# A nanobody against the helix and strand face of a DUF59 protein

The starting design is a 126-residue nanobody that sits across a helix and a neighbouring strand of its target, a DUF59 domain-containing protein from Aquificota. All structures and binding outcomes here are computed, not measured.

Target sequence: MIKSKTTVDIIYEIQNKLNSANLPYKVKVDIGQAMEGADIGINVYIEGKRNWKLHEQINNIIQDVLEKENLIAYIEWHYEQENL

Starting nanobody: DVQLVESGGGLVQAGGSLRLSCAASGFTIGDYNMYWGRQAPGKGREWVSGIFGIGPIRAYASSVKGRFTISRDNAKNTLYLQMNNLKPEDTALYYCVKRRNKPGGGAGDDDGYNYWGQGTQVTVSS

Backbone model:
Amino acid sequence: MIKSKTTVDIIYEIQNKLNSANLPYKVKVDIGQAMEGADIGINVYIEGKRNWKLHEQINNIIQDVLEKENLIAYIEWHYEQENL
Amino acid sequence: DVQLVESGGGLVQAGGSLRLSCAASGFTIGDYNMYWGRQAPGKGREWVSGIFGIGPIRAYASSVKGRFTISRDNAKNTLYLQMNNLKPEDTALYYCVKRRNKPGGGAGDDDGYNYWGQGTQVTVSS
Repeated sequence: MIKSKTTVDIIYEIQNKLNSANLPYKVKVDIGQAMEGADIGINVYIEGKRNWKLHEQINNIIQDVLEKENLIAYIEWHYEQENL
Repeated sequence: DVQLVESGGGLVQAGGSLRLSCAASGFTIGDYNMYWGRQAPGKGREWVSGIFGIGPIRAYASSVKGRFTISRDNAKNTLYLQMNNLKPEDTALYYCVKRRNKPGGGAGDDDGYNYWGQGTQVTVSS
């Protein structure tokens, strides 16, 4: 039987690449709801303040994995509480 | 010249809907990662939603999940944000954002430089 990548396999690959990227904050990914007709739903948790540069770094990593697998995704971004 | 012109904001009651538009010129929006951001008075800029890739990949802040929908019309070179079930905490200046470099271009351009428009005000009353 030829094994295809599962949602868990995709999330694991993304997490590994994020861990290797030396990002300024911890970033965790988890399985989310696949809304809007997406193949996969992904939750992204960022420990830290909002940062557009960090968003782009994370987006690029996720996008590279998903496009290699030709997957349509719905991504939810979760930050630490905004209130200071 | 890259230009982004936001429109569609206004005053709306809580529970209402608005559709924001971002007319782009000087580049093809389908070639770039495009984002919506917002800034409420006295607060920092908040990332709201993004659309990337061919597929596309759609991403949302958890605070707007299920209420906001990002889309694009490549023939009109226009980015949209459909906002439903609006809440007072959605009150902000909304602006679209274009990254300077194409996705996957590997420019190493981490100066944080983005193009953004002047924004369109959304005010949600209770």

Numbering runs sequentially along each chain, not by an antibody scheme. Target residues are always labelled as such; all others belong to the binder.

Arg58, Tyr60 and Ser62 pair backbone to backbone with the target strand at Ala73, Ile75 and Trp77. Tyr35, Trp47 and Val97 gather around target Trp52 on the helix, while Glu46 and Lys65 form salt bridges with target Arg50 and Glu76. Each step mutates the incumbent, the best design so far, and is judged against it.

## The face against the helix

Step 1 is F52L/A59L. In CDR2, Phe52 rests on target Asn59 and Ala59 on target Ile75. Together the mutations are predicted to impair binding severely. No reliable complex emerges, so lost aromatic surface and crowding at the strand both remain possible causes.

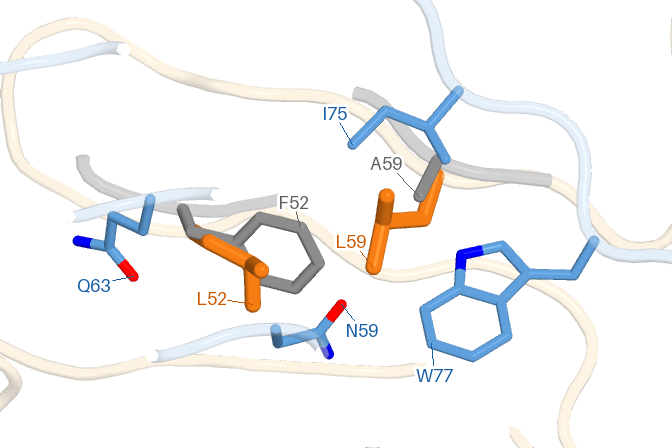
F52L/A59L laid onto the incumbent's pose near target Asn59, Gln63, Ile75 and Trp77, with old side chains gray, new ones orange and target residues blue. Only one of the repeated predictions is pictured each time, with dashes for its possible hydrogen bonds; a bond that most other predictions lack is treated as absent in the text.

Step 2, N33D/F52L, pairs the same leucine with a change to CDR1's Asn33, which hydrogen-bonds to target Glu56. In this variant the predicted bond with the target is far weaker. Its pose is uncertain, but aspartate would plausibly repel the glutamate, and F52L may share the blame.

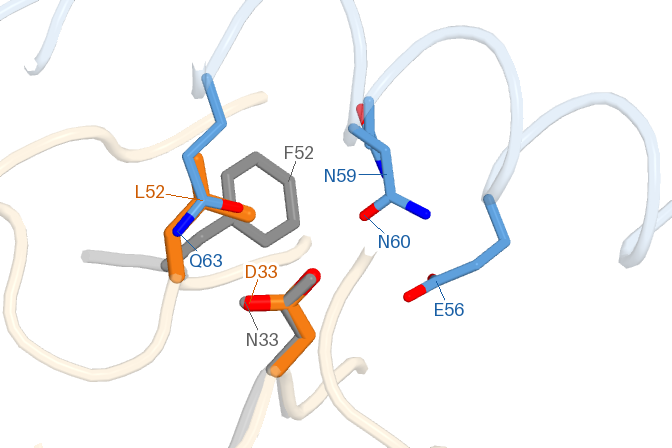
N33D/F52L laid onto the incumbent's pose near target Glu56, Asn59, Asn60 and Gln63.

Step 3 is Y35E/D110N. Tyr35 lies against target Trp52 and hydrogen-bonds to target Glu56 and Asn59, while Asp110 in CDR3 only grazes target Lys53. With these mutations, the binder is expected to bind far less avidly. It has no dependable placement; trading a ring for a negative charge beside target Glu56 seems the likelier cause.

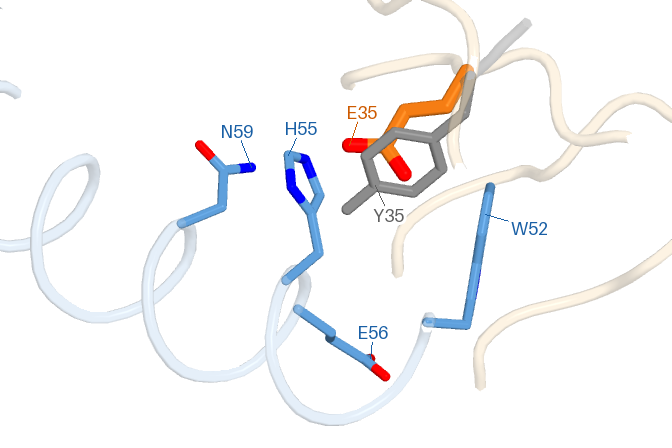
Y35E beside target Trp52, His55, Glu56 and Asn59.

## CDR2 between helix and strand

Step 4, F52P/I54L, replaces the ring on target Asn59 and an isoleucine that brushes target Glu67. The pair impairs predicted binding. Both new residues make only glancing contact, Tyr35 loses its hydrogen bond to target Asn59, and Ile57 leaves target Ala73. Proline probably cannot fill the space the ring occupied.

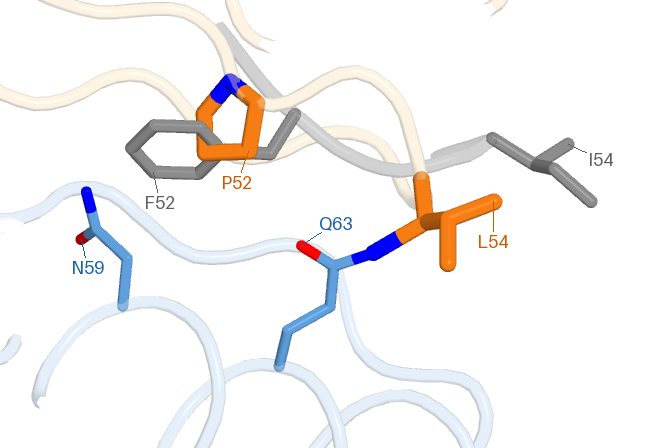
F52P/I54L near target Asn59 and Gln63.

Step 5, R58Y, alters a residue whose backbone pairs with target Ala73 and Ile75. The modelled bond is weaker than the incumbent's. Tyr58 keeps the pairing and reaches target Ile72, but Tyr60 no longer lies against target Glu36, nor Val97 against target Trp52. The new contact apparently costs others.

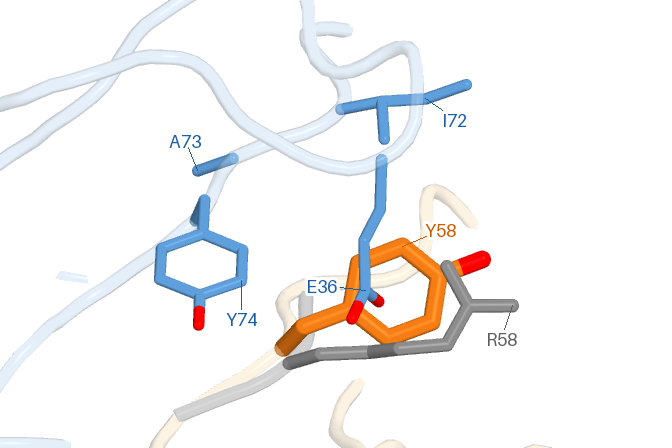
R58Y among target Glu36, Ile72, Ala73 and Tyr74.

Step 6 is G53I/P56E. Gly53 skims target Gln63 and Glu67, and Pro56 skims target Ile72 and Ala73. The binder is predicted to bind much less avidly. With no trustworthy pose, one can only suspect that replacing both glycine and proline disturbs the loop's shape.

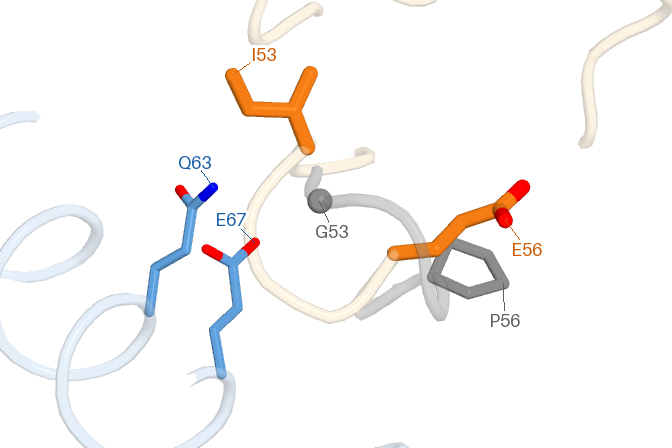
G53I/P56E laid onto the incumbent's pose near target Gln63 and Glu67.

Step 7 is I29L/I57S. Ile29 has no lasting target contact, whereas Ile57 nestles among target Gln63, Leu66, Ala73 and Ile75. The mutations improve predicted binding, and this becomes the incumbent. Ser57 hydrogen-bonds to the backbone of target Ala73, and Phe52 gains target Gln63 and Ile75, though Lys65 leaves target Met35. A smaller neighbour may let the ring settle in, but Leu29, still away from the target, could also contribute.

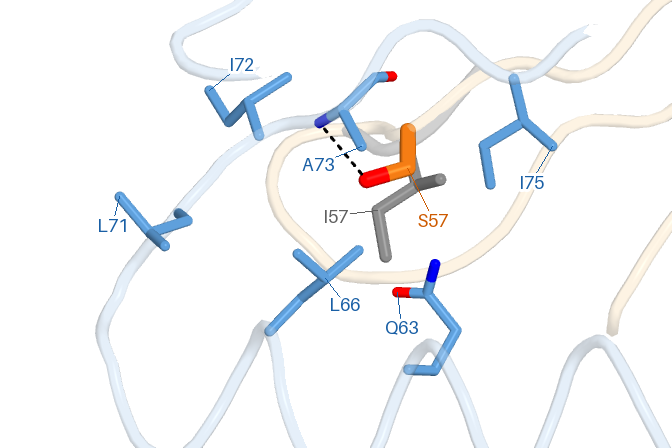
I57S among target Gln63, Leu66, Ala73 and Ile75.

Step 8, G55Y, puts a ring where glycine just reaches target Ile72. The variant's computed bond is weaker. Tyr55 makes fuller contact with that isoleucine, so the contacts do not explain the loss; the loop may accommodate bulk poorly.

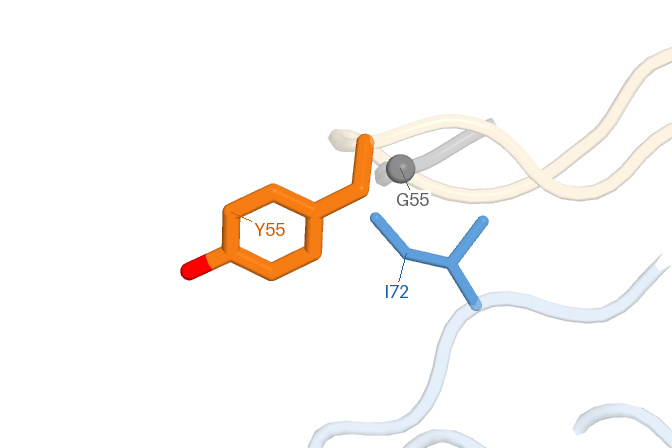
G55Y beside target Ile72.

## The acidic patches

Step 9, R58M/R99N, removes two arginines that form salt bridges in the incumbent, Arg58 with target Glu36 and CDR3's Arg99 with target Glu56. The binder is expected to bind less avidly. Met58 keeps the strand pairing and Asn99 hydrogen-bonds to target Glu56, but both bridges vanish and Glu46 approaches the like charge of target Glu82. Poorer charge matching may be responsible.

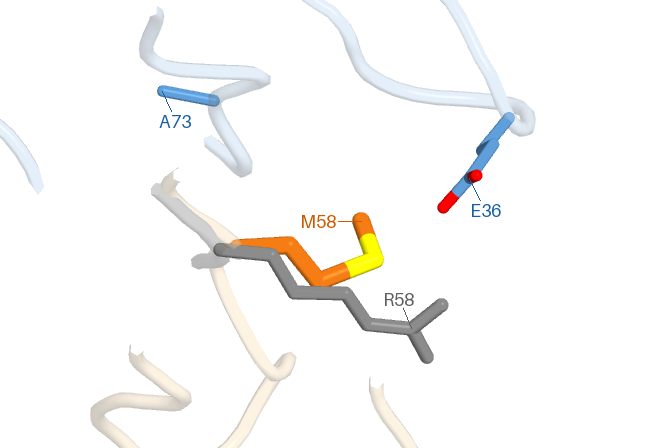
R58M near target Glu36 and Ala73.

Step 10 is Y35D/A59V. Tyr35 touches target Trp52 and hydrogen-bonds to target Asn59, and Ala59 meets target Ile75. The pair is predicted to impair binding greatly, and no credible pose results. This echoes the earlier acid at position 35 and larger residue at 59, without separating their effects.

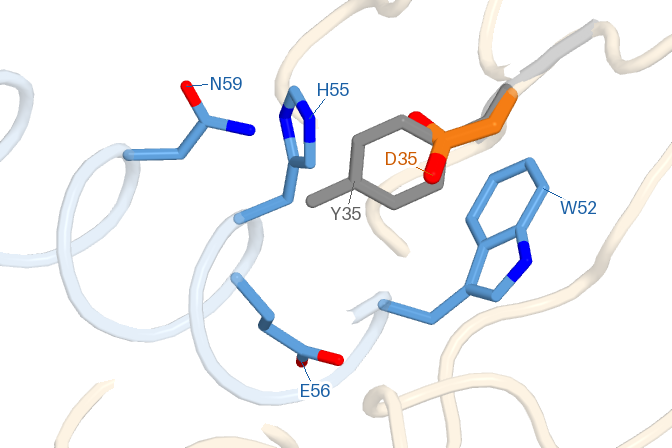
Y35D laid onto the incumbent's pose near target Trp52, His55, Glu56 and Asn59.

Step 11, F52Q/R99Y, replaces the ring spanning target Asn59, Gln63 and Ile75, and the arginine paired with target Glu56. The predicted bond is far weaker. The complex is too uncertain to read, though glutamine would be a poor substitute for a broad nonpolar surface.

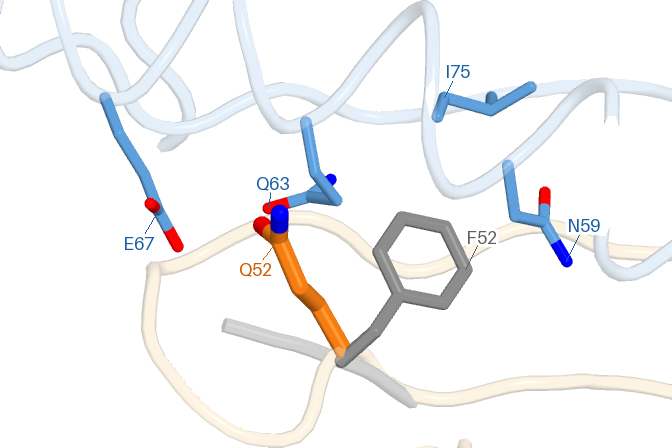
F52Q laid onto the incumbent's pose near target Asn59, Gln63, Glu67 and Ile75.

Step 12, R99H, changes only the arginine bridging to target Glu56. The binder is expected to bind about as before, and the incumbent stays. His99 hydrogen-bonds to the glutamate, while Tyr35 loses target Asn59 and Phe52 loses target Ile75. This particular salt bridge appears dispensable.

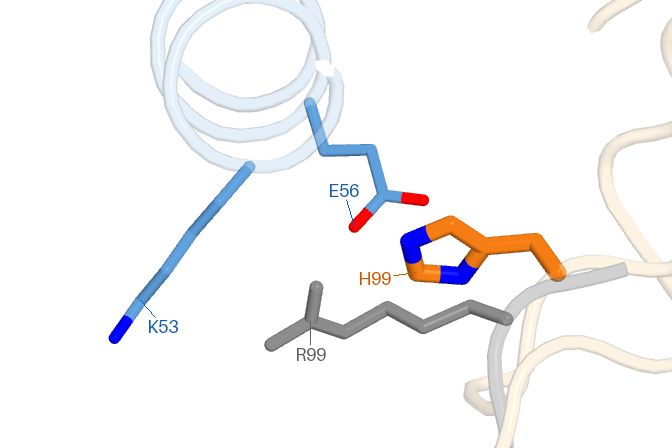
R99H near target Lys53 and Glu56.

Step 13, R99G, removes the same side chain altogether. This improves predicted binding and is carried forward. Gly99 hardly meets target Glu56, but neighbouring Arg100 now engages it through a salt bridge and a backbone hydrogen bond. Glycine probably gives CDR3 the freedom to present this other arginine.

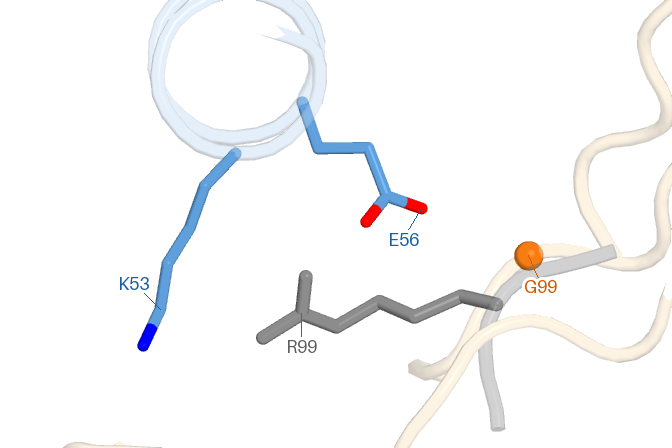
R99G near target Lys53 and Glu56.

## The CDR2 tip and its neighbours

Step 14 is F52Y/S57I. Phe52 covers target Asn59, Gln63 and Ile75, and Ser57 bonds to the backbone of target Ala73. The modelled bond is about as strong as in the incumbent, which is retained. Ile57 regains its old contacts, but Tyr52 misses target Ile75 and Arg100 releases target Glu56. Gains and losses seem to balance, so serine is not the only workable choice.

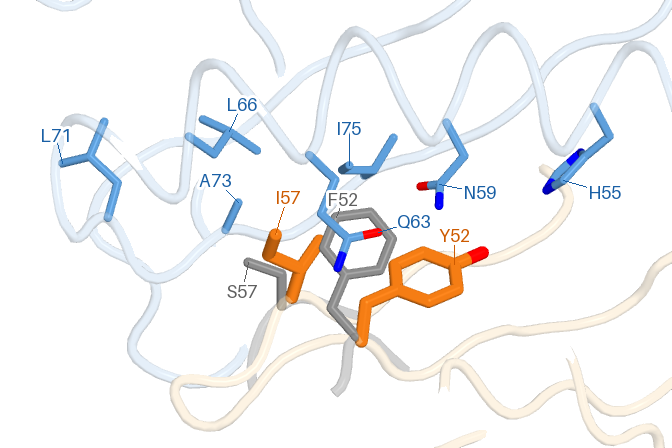
F52Y/S57I near target Asn59, Gln63, Leu66, Ala73 and Ile75.

Step 15 is I54G/G55S. Ile54 now leans on target Glu67, and Gly55 has no persistent contact. The binder is predicted to bind more avidly, making this the incumbent. Gly54 is clear of the target and Ser55 only brushes target Ile72, but Arg100 moves from target Glu56 to hydrogen-bond with target Asn60 and Gln63. The benefit looks indirect, perhaps from making room for CDR3.

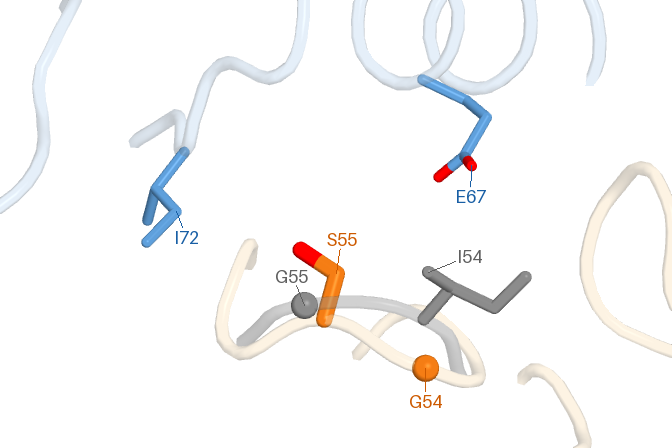
I54G/G55S near target Glu67 and Ile72.

## The long side of the helix and the strand edge

Step 16, R58M/P103G, removes the salt bridge to target Glu36 and a CDR3 proline resting on target Gln63 and Glu67. The pair impairs predicted binding. Met58 touches target Glu36 and Tyr74, but Gly103 makes no steady contact, and Tyr60 and Arg100 lose hydrogen bonds. Either the missing charge or a looser loop could be responsible.

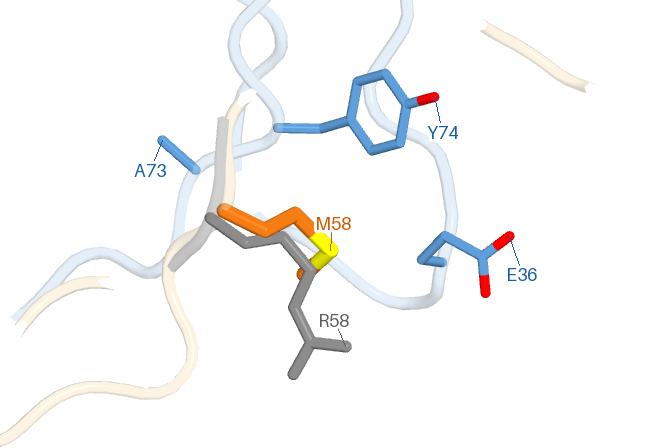
R58M near target Glu36, Ala73 and Tyr74.

Step 17 is N33G/G99N. Asn33 now hydrogen-bonds to target Gln63, and Gly99 lightly touches target Glu56. The computed bond is weaker. Asn99 hydrogen-bonds to the glutamate, but Gly33 loses contact, Arg100 leaves target Asn60, and Phe52 leaves target Leu66. New backbone bonds from Trp47 and Gly53 apparently do not compensate.

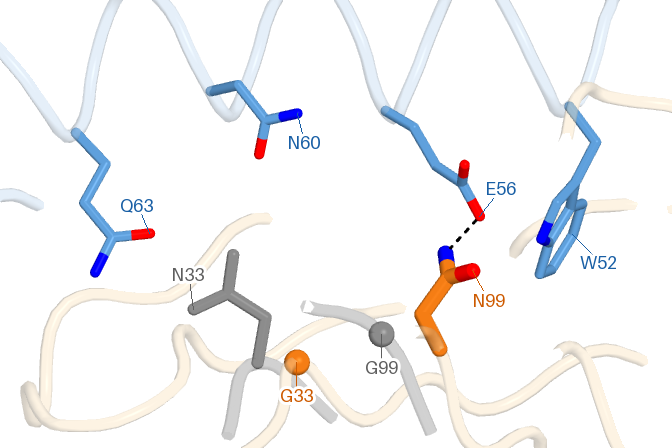
N33G/G99N near target Trp52, Glu56, Asn60 and Gln63.

Step 18, S57W, replaces the serine bonded to the backbone of target Ala73. The binder is expected to bind far less avidly. Trp57 spreads over target Ile62, Gln63, Leu66, Glu67 and Ile72 and bonds to the backbone of target Leu71. Yet Phe52 loses target Leu66 and Asn114 loses target Glu56, suggesting that the large ring displaces its neighbours.

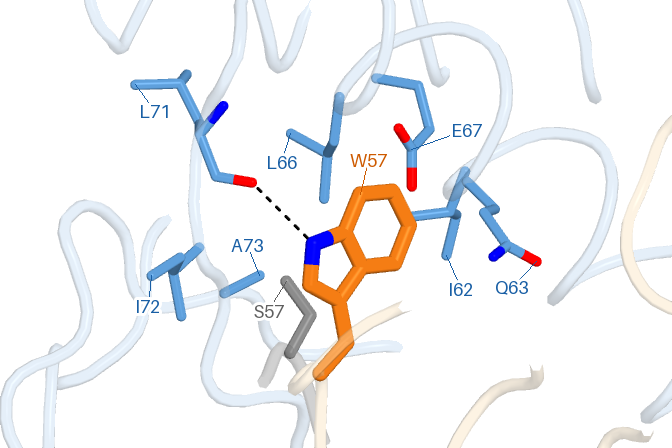
S57W among target Ile62, Gln63, Leu66, Glu67, Leu71 and Ile72.

Step 19, S57L/V97W, enlarges that same serine and the valine against target Trp52. Predicted binding is severely impaired. Leu57 reaches target Gln63, Leu66 and Ala73, and Trp97 still meets target Trp52, but Tyr35 loses that tryptophan and Arg58 loses its backbone bond to target Ala73. Crowding is likely, and since isoleucine is tolerated at 57, Trp97 may account for much of it.

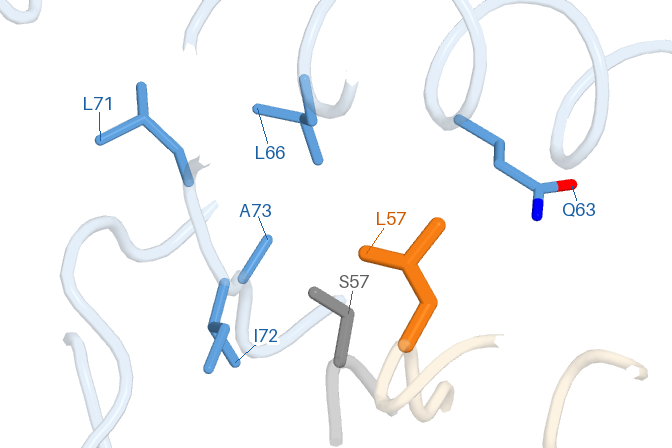
S57L near target Gln63, Leu66, Ile72 and Ala73.

## What the target wants

The best design overall comes from step 15 and carries I29L/I54G/G55S/I57S/R99G. It is predicted to bind far better than the start, with a confidently modelled interface.

Final nanobody: DVQLVESGGGLVQAGGSLRLSCAASGFTLGDYNMYWGRQAPGKGREWVSGIFGGSPSRAYASSVKGRFTISRDNAKNTLYLQMNNLKPEDTALYYCVKGRNKPGGGAGDDDGYNYWGQGTQVTVSS

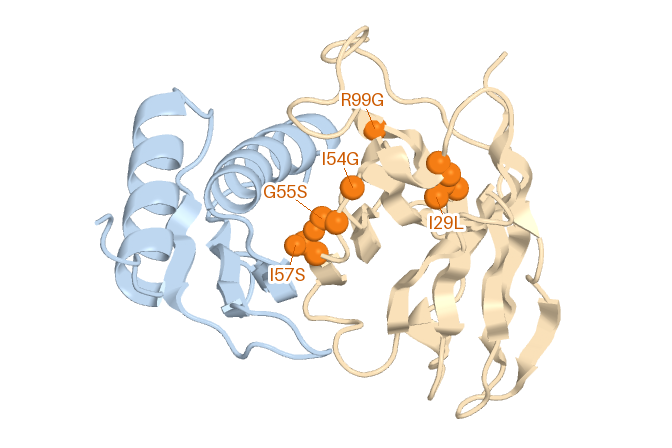
The final complex, with the target pale blue, the binder pale orange and side chains that differ from the start as orange spheres.

The predictions favor a binder that pairs with the target strand through positions 58, 60 and 62 and surrounds target Trp52 with Tyr35, Trp47, Val97 and Trp116. They favor an aromatic ring at 52, alanine at 59, and serine at 57, where isoleucine is also tolerated alongside Tyr52. Charges complement the target, with Arg58 at target Glu36, Lys65 at target Glu76 and Glu46 at target Arg50.

Small residues at 54, 55 and 99 appear to let Arg100 reach target Asn60, Gln63 and Asp64, with Asn33 and Pro103 holding the same helix. The predictions argue against large rings at 55, 57 and 58. On the less direct evidence of paired mutations, they also disfavor acids at 33 and 35, nonaromatic residues at 52, and added bulk at 59 and 97. Extra contacts at one position are a poor bargain when they unseat the neighbours.